# Mutating an antibody Fv against Gp37

The target is Gp37 from Nocardioides, possibly a single domain of it: MTTANRTGLTHPDESPWMTLQQAAVYIATSVKTVRRLIAAGDLPAFVCGKRGLRVRRADLDELMRPV

The starting Fv, with its heavy and light chains each numbered sequentially, is: VH: QVQLVQSGAEVKKPGSSVKVSCKASGGTSKYYAIGWVRQAPGQGLEWVGSVVVNYGITNYARKFQGRVTITADKSSNIAYMELTSLRFEDTAVYYCARGVPVRKIYSDYPILAQVHVWGQGTTVTVSS VL: QSALTQPPSASGSPGQSVTISCTGTYNDTEDFKFVSWYQQHAGKVPKLMIFEDDQRSSGVPDRFSGSKSGNTASLTVSGLQAEDEADYYCSSMSFSERILVFGGGTKLTVL

The predicted pose of the binder on its target:
């Protein structure tokens, strides 16, 4: 039974928010590259309390859209 | 590579104003902010304020509120810092610096976490 | 207004390790976020060394390391070299003030 979250809480795999590590896995790259994308202004970053930076899945999907 | 080039040194009288420019060149960025940092002779770094260039959103350190105006012209890639009612204590090197702002999750209010590209500095001397 | 407290000076001999502290006002909701460290050689522009508490900027040697615990952040310089002689500033993001805040700086002398 999957029960990592209470009602109303997003399961980590379903969250629209990703840690930089999760983002790196999601777009098949390194955390260093994710940080480079943020520093370049190509990927918006958000603060989540004291736990560091997050990125939105939608912004990653936009980066990965075919040209 | 992004480079920041600032306007030249200024000598001003007390009570006057100064406007320092900061032109970004090289690389392109979709989302960035320009911060302003000053350093009085023999002193440490002091944050003045910033503008998030894409949205024109400004943040000023409380010490400068009411005397500083920071602007950006996205079409020319030039940011400006204007400081009014100059005092002798405003004598400093004024740096512009580029960073990428962050915001709290679900917040639309972006703030700079750090800066990584620095202009060469502009010396402003306030003397009678 | 929020202040970051650094020792005014630090020193070490070549090959030693030196740690510089940066202590903030505790506010676990809005302040002392994402500590950065800047190096400034005399007469030069500052250079970002560490960001987000412990991440090294590109091109920064791994003998520079950052850490943060509670309301205190630390910059450690191991294997001290003469070129490390400079002023070091910490900074943090303040959401309550909507700005960056700098520490007073630490002059590192290599003996």

The structures and binding effects described here are a model's predictions, plausible perhaps, but never measured.

1. With heavy S29G and light T29D, the first variant is predicted to bind much better than the starting design. In CDR-H1, heavy Ser29 hydrogen bonds to the backbone of target Ala40, whereas glycine only grazes this helix end and the following loop. Nearby, heavy Tyr31 gains contact with target Asp42 and Leu43. In CDR-L1, light Thr29 has no stable partner, but aspartate forms a salt bridge with target Lys50. The charge pair may help, as may a closer fit of the heavy loop, though the effects cannot be separated. This variant becomes the running best.

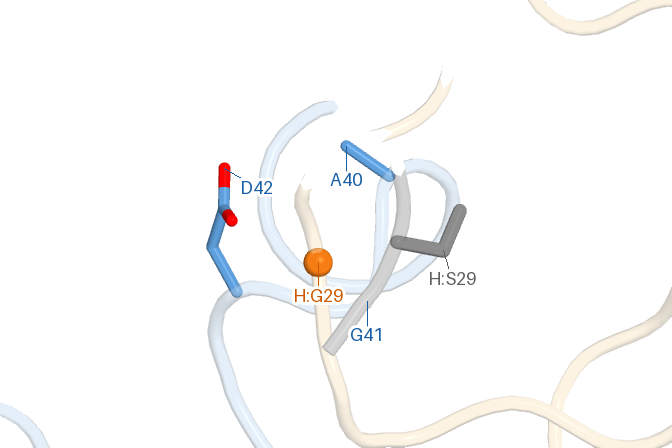
Heavy S29G beside target Ala40, Gly41 and Asp42, with the old side chain in gray, the new in orange and the target residues in blue. Here and below, any dashes link polar atoms that lie close in one sampled model; the text counts only contacts that most of the models share.

2. Heavy G29V, Y31P and Y106S, combined with light F34Y, are predicted to make binding much worse. In the running best, heavy Tyr31 lies along target Gly41 to Pro44 and shares a backbone hydrogen bond with Gly41. Light Phe34 rests against target Val47, Gly52 and Leu53, while heavy Gly29 and Tyr106 make little contact. The variant cannot be placed reliably on the target, so its contacts are unknown. Proline, which lacks both the aromatic ring and a backbone NH, is one plausible cause.

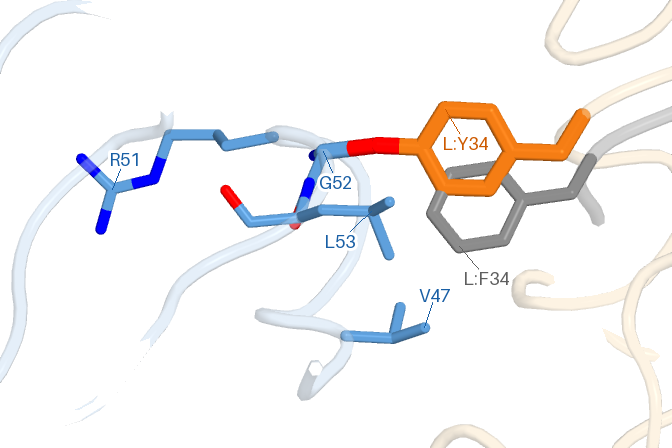
Light F34Y with target Val47, Arg51, Gly52 and Leu53.

3. A variant carrying heavy Y31N, R103Q and K104R with light F51L is also predicted to bind much worse. Heavy Asn31 keeps the backbone bond to target Gly41 but no longer covers Asp42, Leu43 or Pro44. In CDR-H3, Gln103 preserves the arginine's contacts with target Phe46 and Val47, while Arg104 loses the lysine's packing on Val47. Light Leu51 gives up a marginal contact with target Arg35. Losing the broad tyrosine surface is a likely contributor.

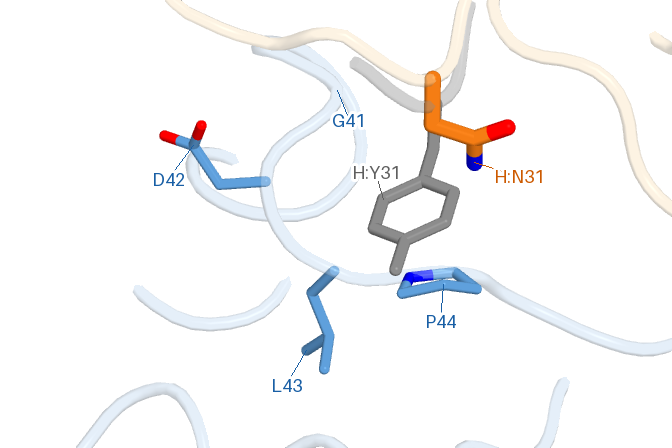
Heavy Y31N against target Gly41, Asp42, Leu43 and Pro44.

4. Pairing heavy G29S with heavy Y31V gives much worse predicted binding. The restored serine presses against target Gly41, but Val31 hardly reaches that residue, and the backbone bonds to it from heavy positions 30 and 31 both disappear. A short, branched side chain seems a poor substitute for a ring that spans the loop, although the serine may share the blame.

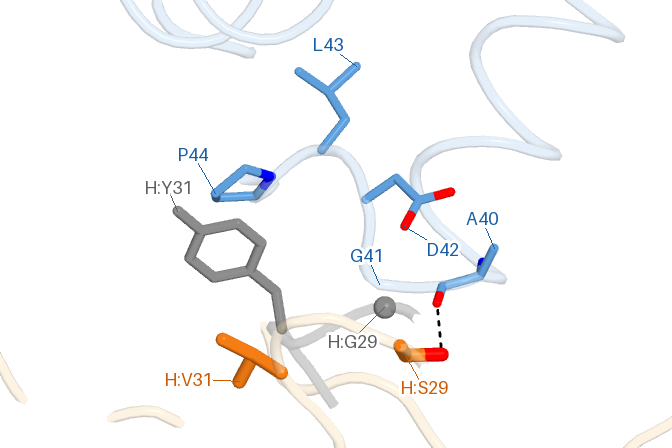
Heavy Y31V and G29S with the target stretch from Ala40 to Pro44.

5. Light K33N and S94T leave predicted binding about the same. Light Lys33 touches target Val47 and hydrogen bonds to the backbone of Gly49, Lys50 and Arg51; the shorter asparagine keeps only the Gly49 bond. Light position 94, in CDR-L3, has no lasting contact before or after. Heavy Tyr106 picks up target Trp17, so either gains offset losses or the lysine's extra bonds are worth little. The running best is unchanged.

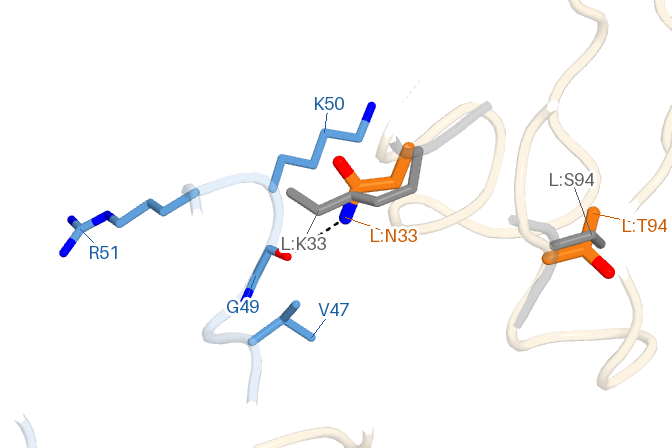
Light K33N and S94T, shown with target Val47, Gly49, Lys50 and Arg51.

6. With heavy R98G and light F51W, the Fv is expected to bind much worse. Heavy Arg98, in CDR-H3, hydrogen bonds to the backbone of target Ala40, and glycine cannot replace it. Exposed carbonyls at the end of a helix are natural partners for arginine. Light Trp51, a framework residue, meets target Arg35 more fully than phenylalanine does, but heavy Tyr31 slips off target Asp42 and Leu43. Any benefit from the larger ring appears to be outweighed.

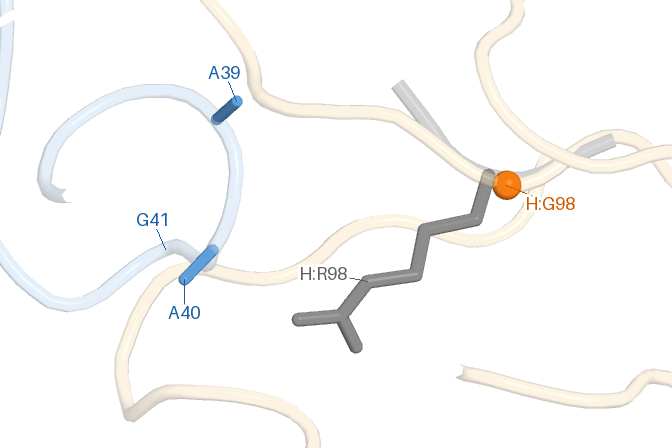
Heavy R98G near target Ala39, Ala40 and Gly41.

7. The combination of heavy N54F and R103Q is predicted to bind better. Heavy position 54, in CDR-H2, stays clear of the target. Heavy Arg103 sits close to target Arg56, placing like charges together. Neutral glutamine removes that pairing, keeps the packing on target Phe46 and the backbone bond to Val47, and adds a backbone bond to Ala45. Relief of repulsion is a reasonable explanation, though Phe54 could act indirectly. R103Q also appears in variant 3, where its companions may mask a benefit. Both mutations enter the running best.

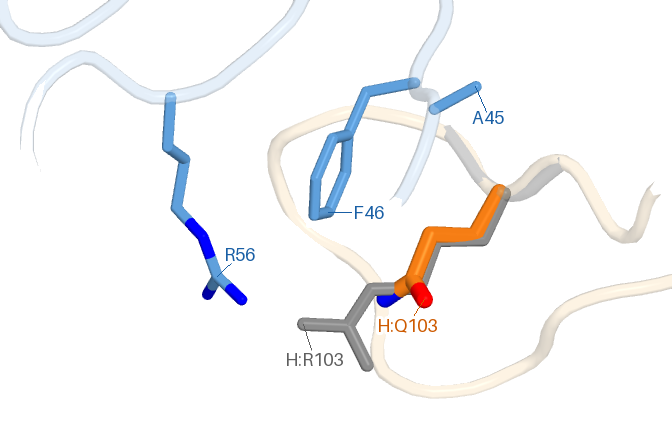
Heavy R103Q with target Ala45, Phe46 and Arg56.

8. Heavy Y31F, V102Q, Q103V and I105M together are predicted to bind much worse. In the running best, heavy Val102 nestles against target Ala45, Phe46, Val47 and Leu53, Gln103 pairs with the target's strand, and Ile105 contacts Trp17, Val47 and Cys48. No dependable complex emerges for the variant. A polar glutamine on the hydrophobic patch beneath Val102 is a possible cause, and the result says little about the hydroxyl of heavy Tyr31 alone.

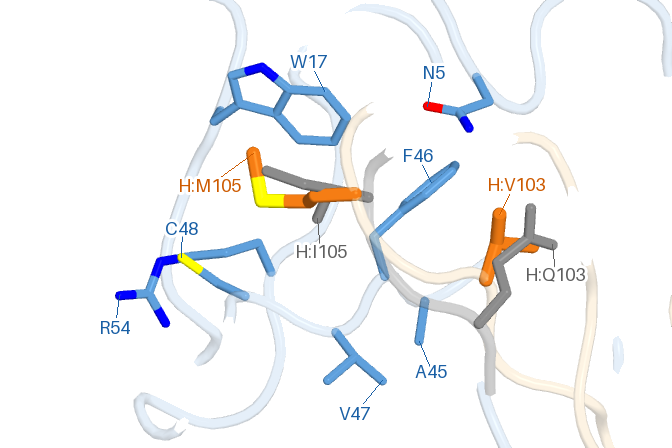
Heavy I105M and Q103V with target residues including Trp17, Ala45, Phe46, Val47 and Cys48.

9. For heavy G29S with heavy K104A, the prediction is again much worse binding. Heavy Gly29 now has a backbone bond to target Ala40 in the running best, and Lys104 only brushes target Phe46 and Val47. The variant's position on the target is too uncertain to interpret, and such modest contacts do not explain so large a drop.

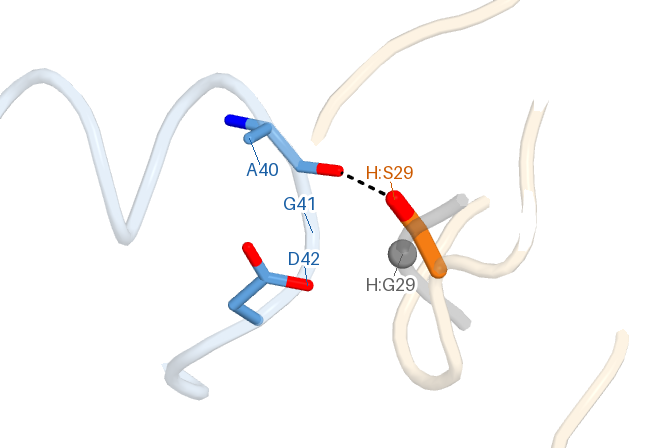
Heavy G29S next to target Ala40, Gly41 and Asp42.

10. Introducing light Y26W and E52W makes predicted binding much worse. Light position 26 has no persistent contact in either form. Light Glu52, in CDR-L2, forms a salt bridge with target Arg35; tryptophan lies against Arg35, Ile38 and Leu53 but cannot balance the charge. Heavy Val102 also loses target Phe46 and Leu53, and heavy His116 loses its bond to target Ala39. The ring probably both sacrifices a useful charge pair and crowds its neighbours.

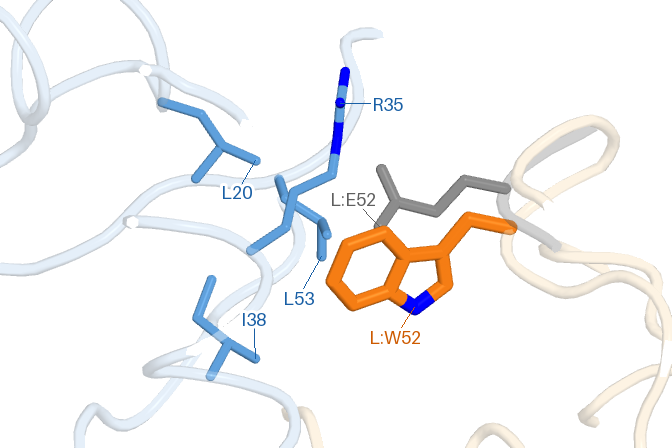
Light E52W among target Leu20, Arg35, Ile38 and Leu53.

11. This variant combines heavy G29S, A33S and Q103R with light D31N, and is predicted to bind worse. Heavy Ser29 hydrogen bonds to target Ala40 and touches Gly41, while heavy position 33 and light position 31 remain out of contact. Heavy Arg103 retains the backbone bonds to target Ala45 and Val47 but again sits near Arg56. This supports charge, more than strand pairing, as the difference in variant 7, although the returning serine confounds the comparison.

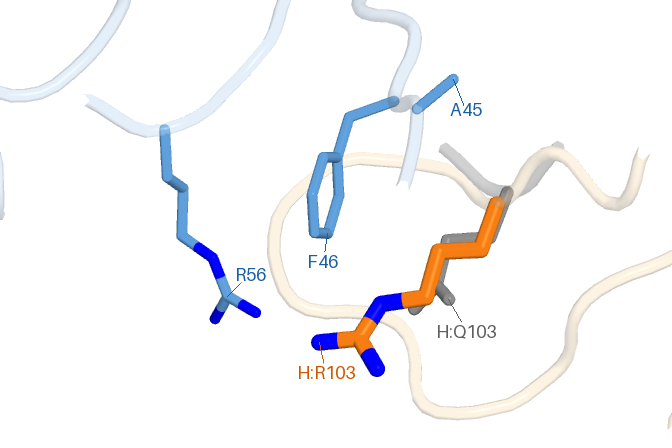
Heavy Q103R facing target Ala45, Phe46 and Arg56.

12. Heavy V53P and Q114W, together with light K33Q and F34L, yield better predicted binding. Heavy position 53 stays away from the target, and heavy Trp114 just reaches target Leu53, which glutamine does not. Light Gln33 keeps the bond to target Gly49 and adds packing on Lys50. Light Leu34 holds target Leu53 but gives up Val47 and Gly52. A neutral residue may suit the basic loop, though the neutral asparagine in variant 5 brings no gain, and the contacts offer no clear explanation. All four mutations join the running best.

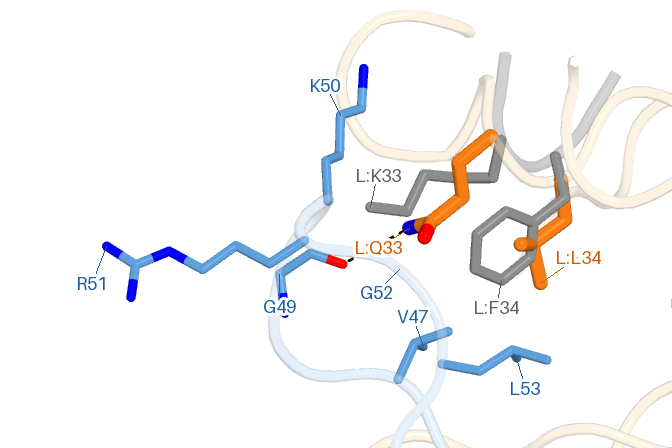
Light K33Q and F34L with target Val47, Gly49, Lys50, Arg51, Gly52 and Leu53.

13. Heavy V100H with heavy I105L is predicted to bind much worse. His100 keeps the valine's packing on target Ile38 and adds a bond to its backbone. Leu105 retains the isoleucine's contacts and also reaches target Phe46 and Arg54. Against these gains, heavy His116 loses its hold on target Ala39. The larger, polar histidine may fit poorly beside the helix; in any case, added contacts do not guarantee a better prediction.

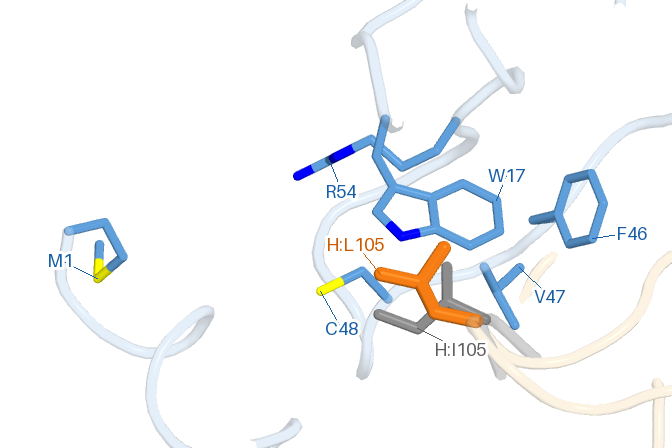
Heavy I105L with target Met1, Trp17, Phe46, Val47, Cys48 and Arg54.

14. Predicted binding is worse with heavy V102Y and K104W. Tyr102 keeps target Ala45, Val47 and Leu53 but loses Phe46, while Trp104 settles on Val47, which lysine only skims. Elsewhere, heavy Arg98 loses its bond to target Ala40, and light Gln33 and Leu34 lose their packing on target Lys50 and Leu53. The bulky rings may push the surrounding loops out of place.

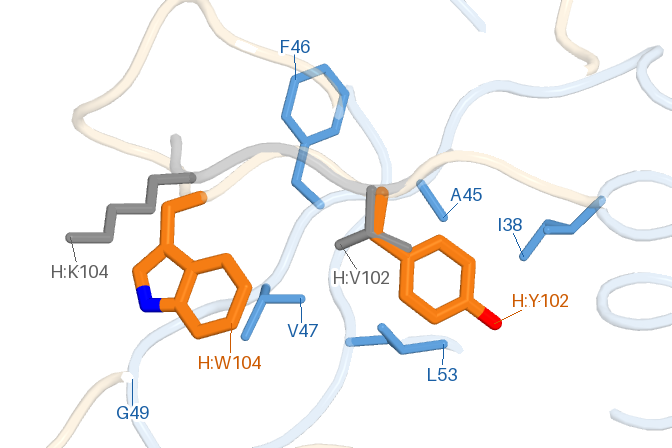
Heavy V102Y and K104W with target Ile38, Ala45, Phe46, Val47, Gly49 and Leu53.

15. Light E30T and F51Y produce essentially no change in predicted binding. Light position 30 only grazes target Lys50 as either residue, and light Tyr51 lies against target Arg35 much as phenylalanine does. Neither the acidic charge nor the added hydroxyl appears important, and the running best stands.

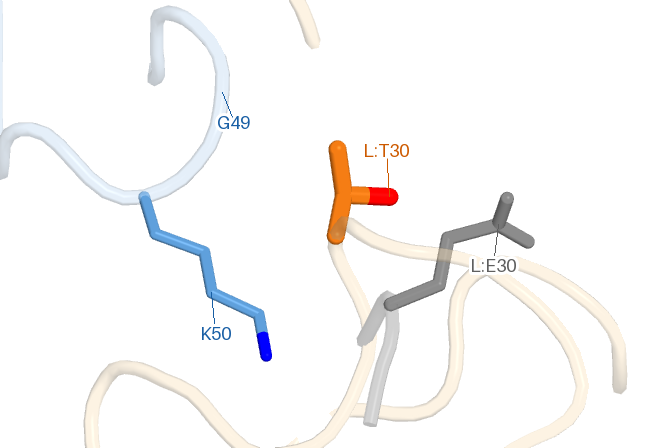
Light E30T near target Gly49 and Lys50.

The best design overall is variant 12, which is predicted to bind much better than the start. It carries heavy S29G, V53P, N54F, R103Q and Q114W, and light T29D, K33Q and F34L.

Its sequence is: VH: QVQLVQSGAEVKKPGSSVKVSCKASGGTGKYYAIGWVRQAPGQGLEWVGSVVPFYGITNYARKFQGRVTITADKSSNIAYMELTSLRFEDTAVYYCARGVPVQKIYSDYPILAWVHVWGQGTTVTVSS VL: QSALTQPPSASGSPGQSVTISCTGTYNDDEDFQLVSWYQQHAGKVPKLMIFEDDQRSSGVPDRFSGSKSGNTASLTVSGLQAEDEADYYCSSMSFSERILVFGGGTKLTVL

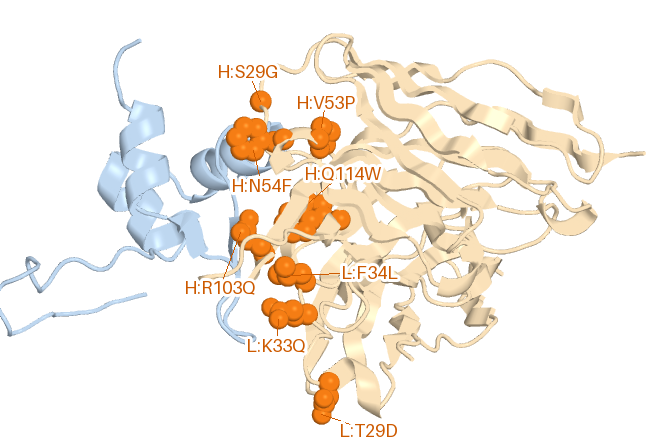
The final complex, with the target in pale blue, the Fv in pale orange and the side chains that differ from the start as orange spheres.

Against Gp37, the predictions favor a CDR-H3 that pairs its backbone with the target strand from Ala45 to Val47. Compact hydrophobic residues, heavy Val100, Val102 and Ile105, suit the surfaces around target Ile38, Leu53 and Trp17, and neutral glutamine suits heavy position 103 near target Arg56. At the helix end and adjoining loop, the favored arrangement has heavy Arg98 and His116 bonding to the target backbone, glycine at heavy position 29, and heavy Tyr31 spanning target Gly41 to Pro44.

On the light chain, the predictions favor Glu52 opposite target Arg35, with an aromatic ring at position 51, a hydrogen bond donor at position 33 for target Gly49, and a hydrophobic residue at position 34 against target Leu53. Light Asp29 is retained, although its early salt bridge is not a steady feature of the final complex.

The changes to avoid are shrinking heavy Tyr31, removing heavy Arg98 or light Glu52, placing positive charge near target Arg56, and putting bulky rings at heavy positions 100 and 102. Every variant that replaces heavy Lys104 also fares worse, for unclear reasons. Because all the mutations come in combination, each of these preferences remains an inference.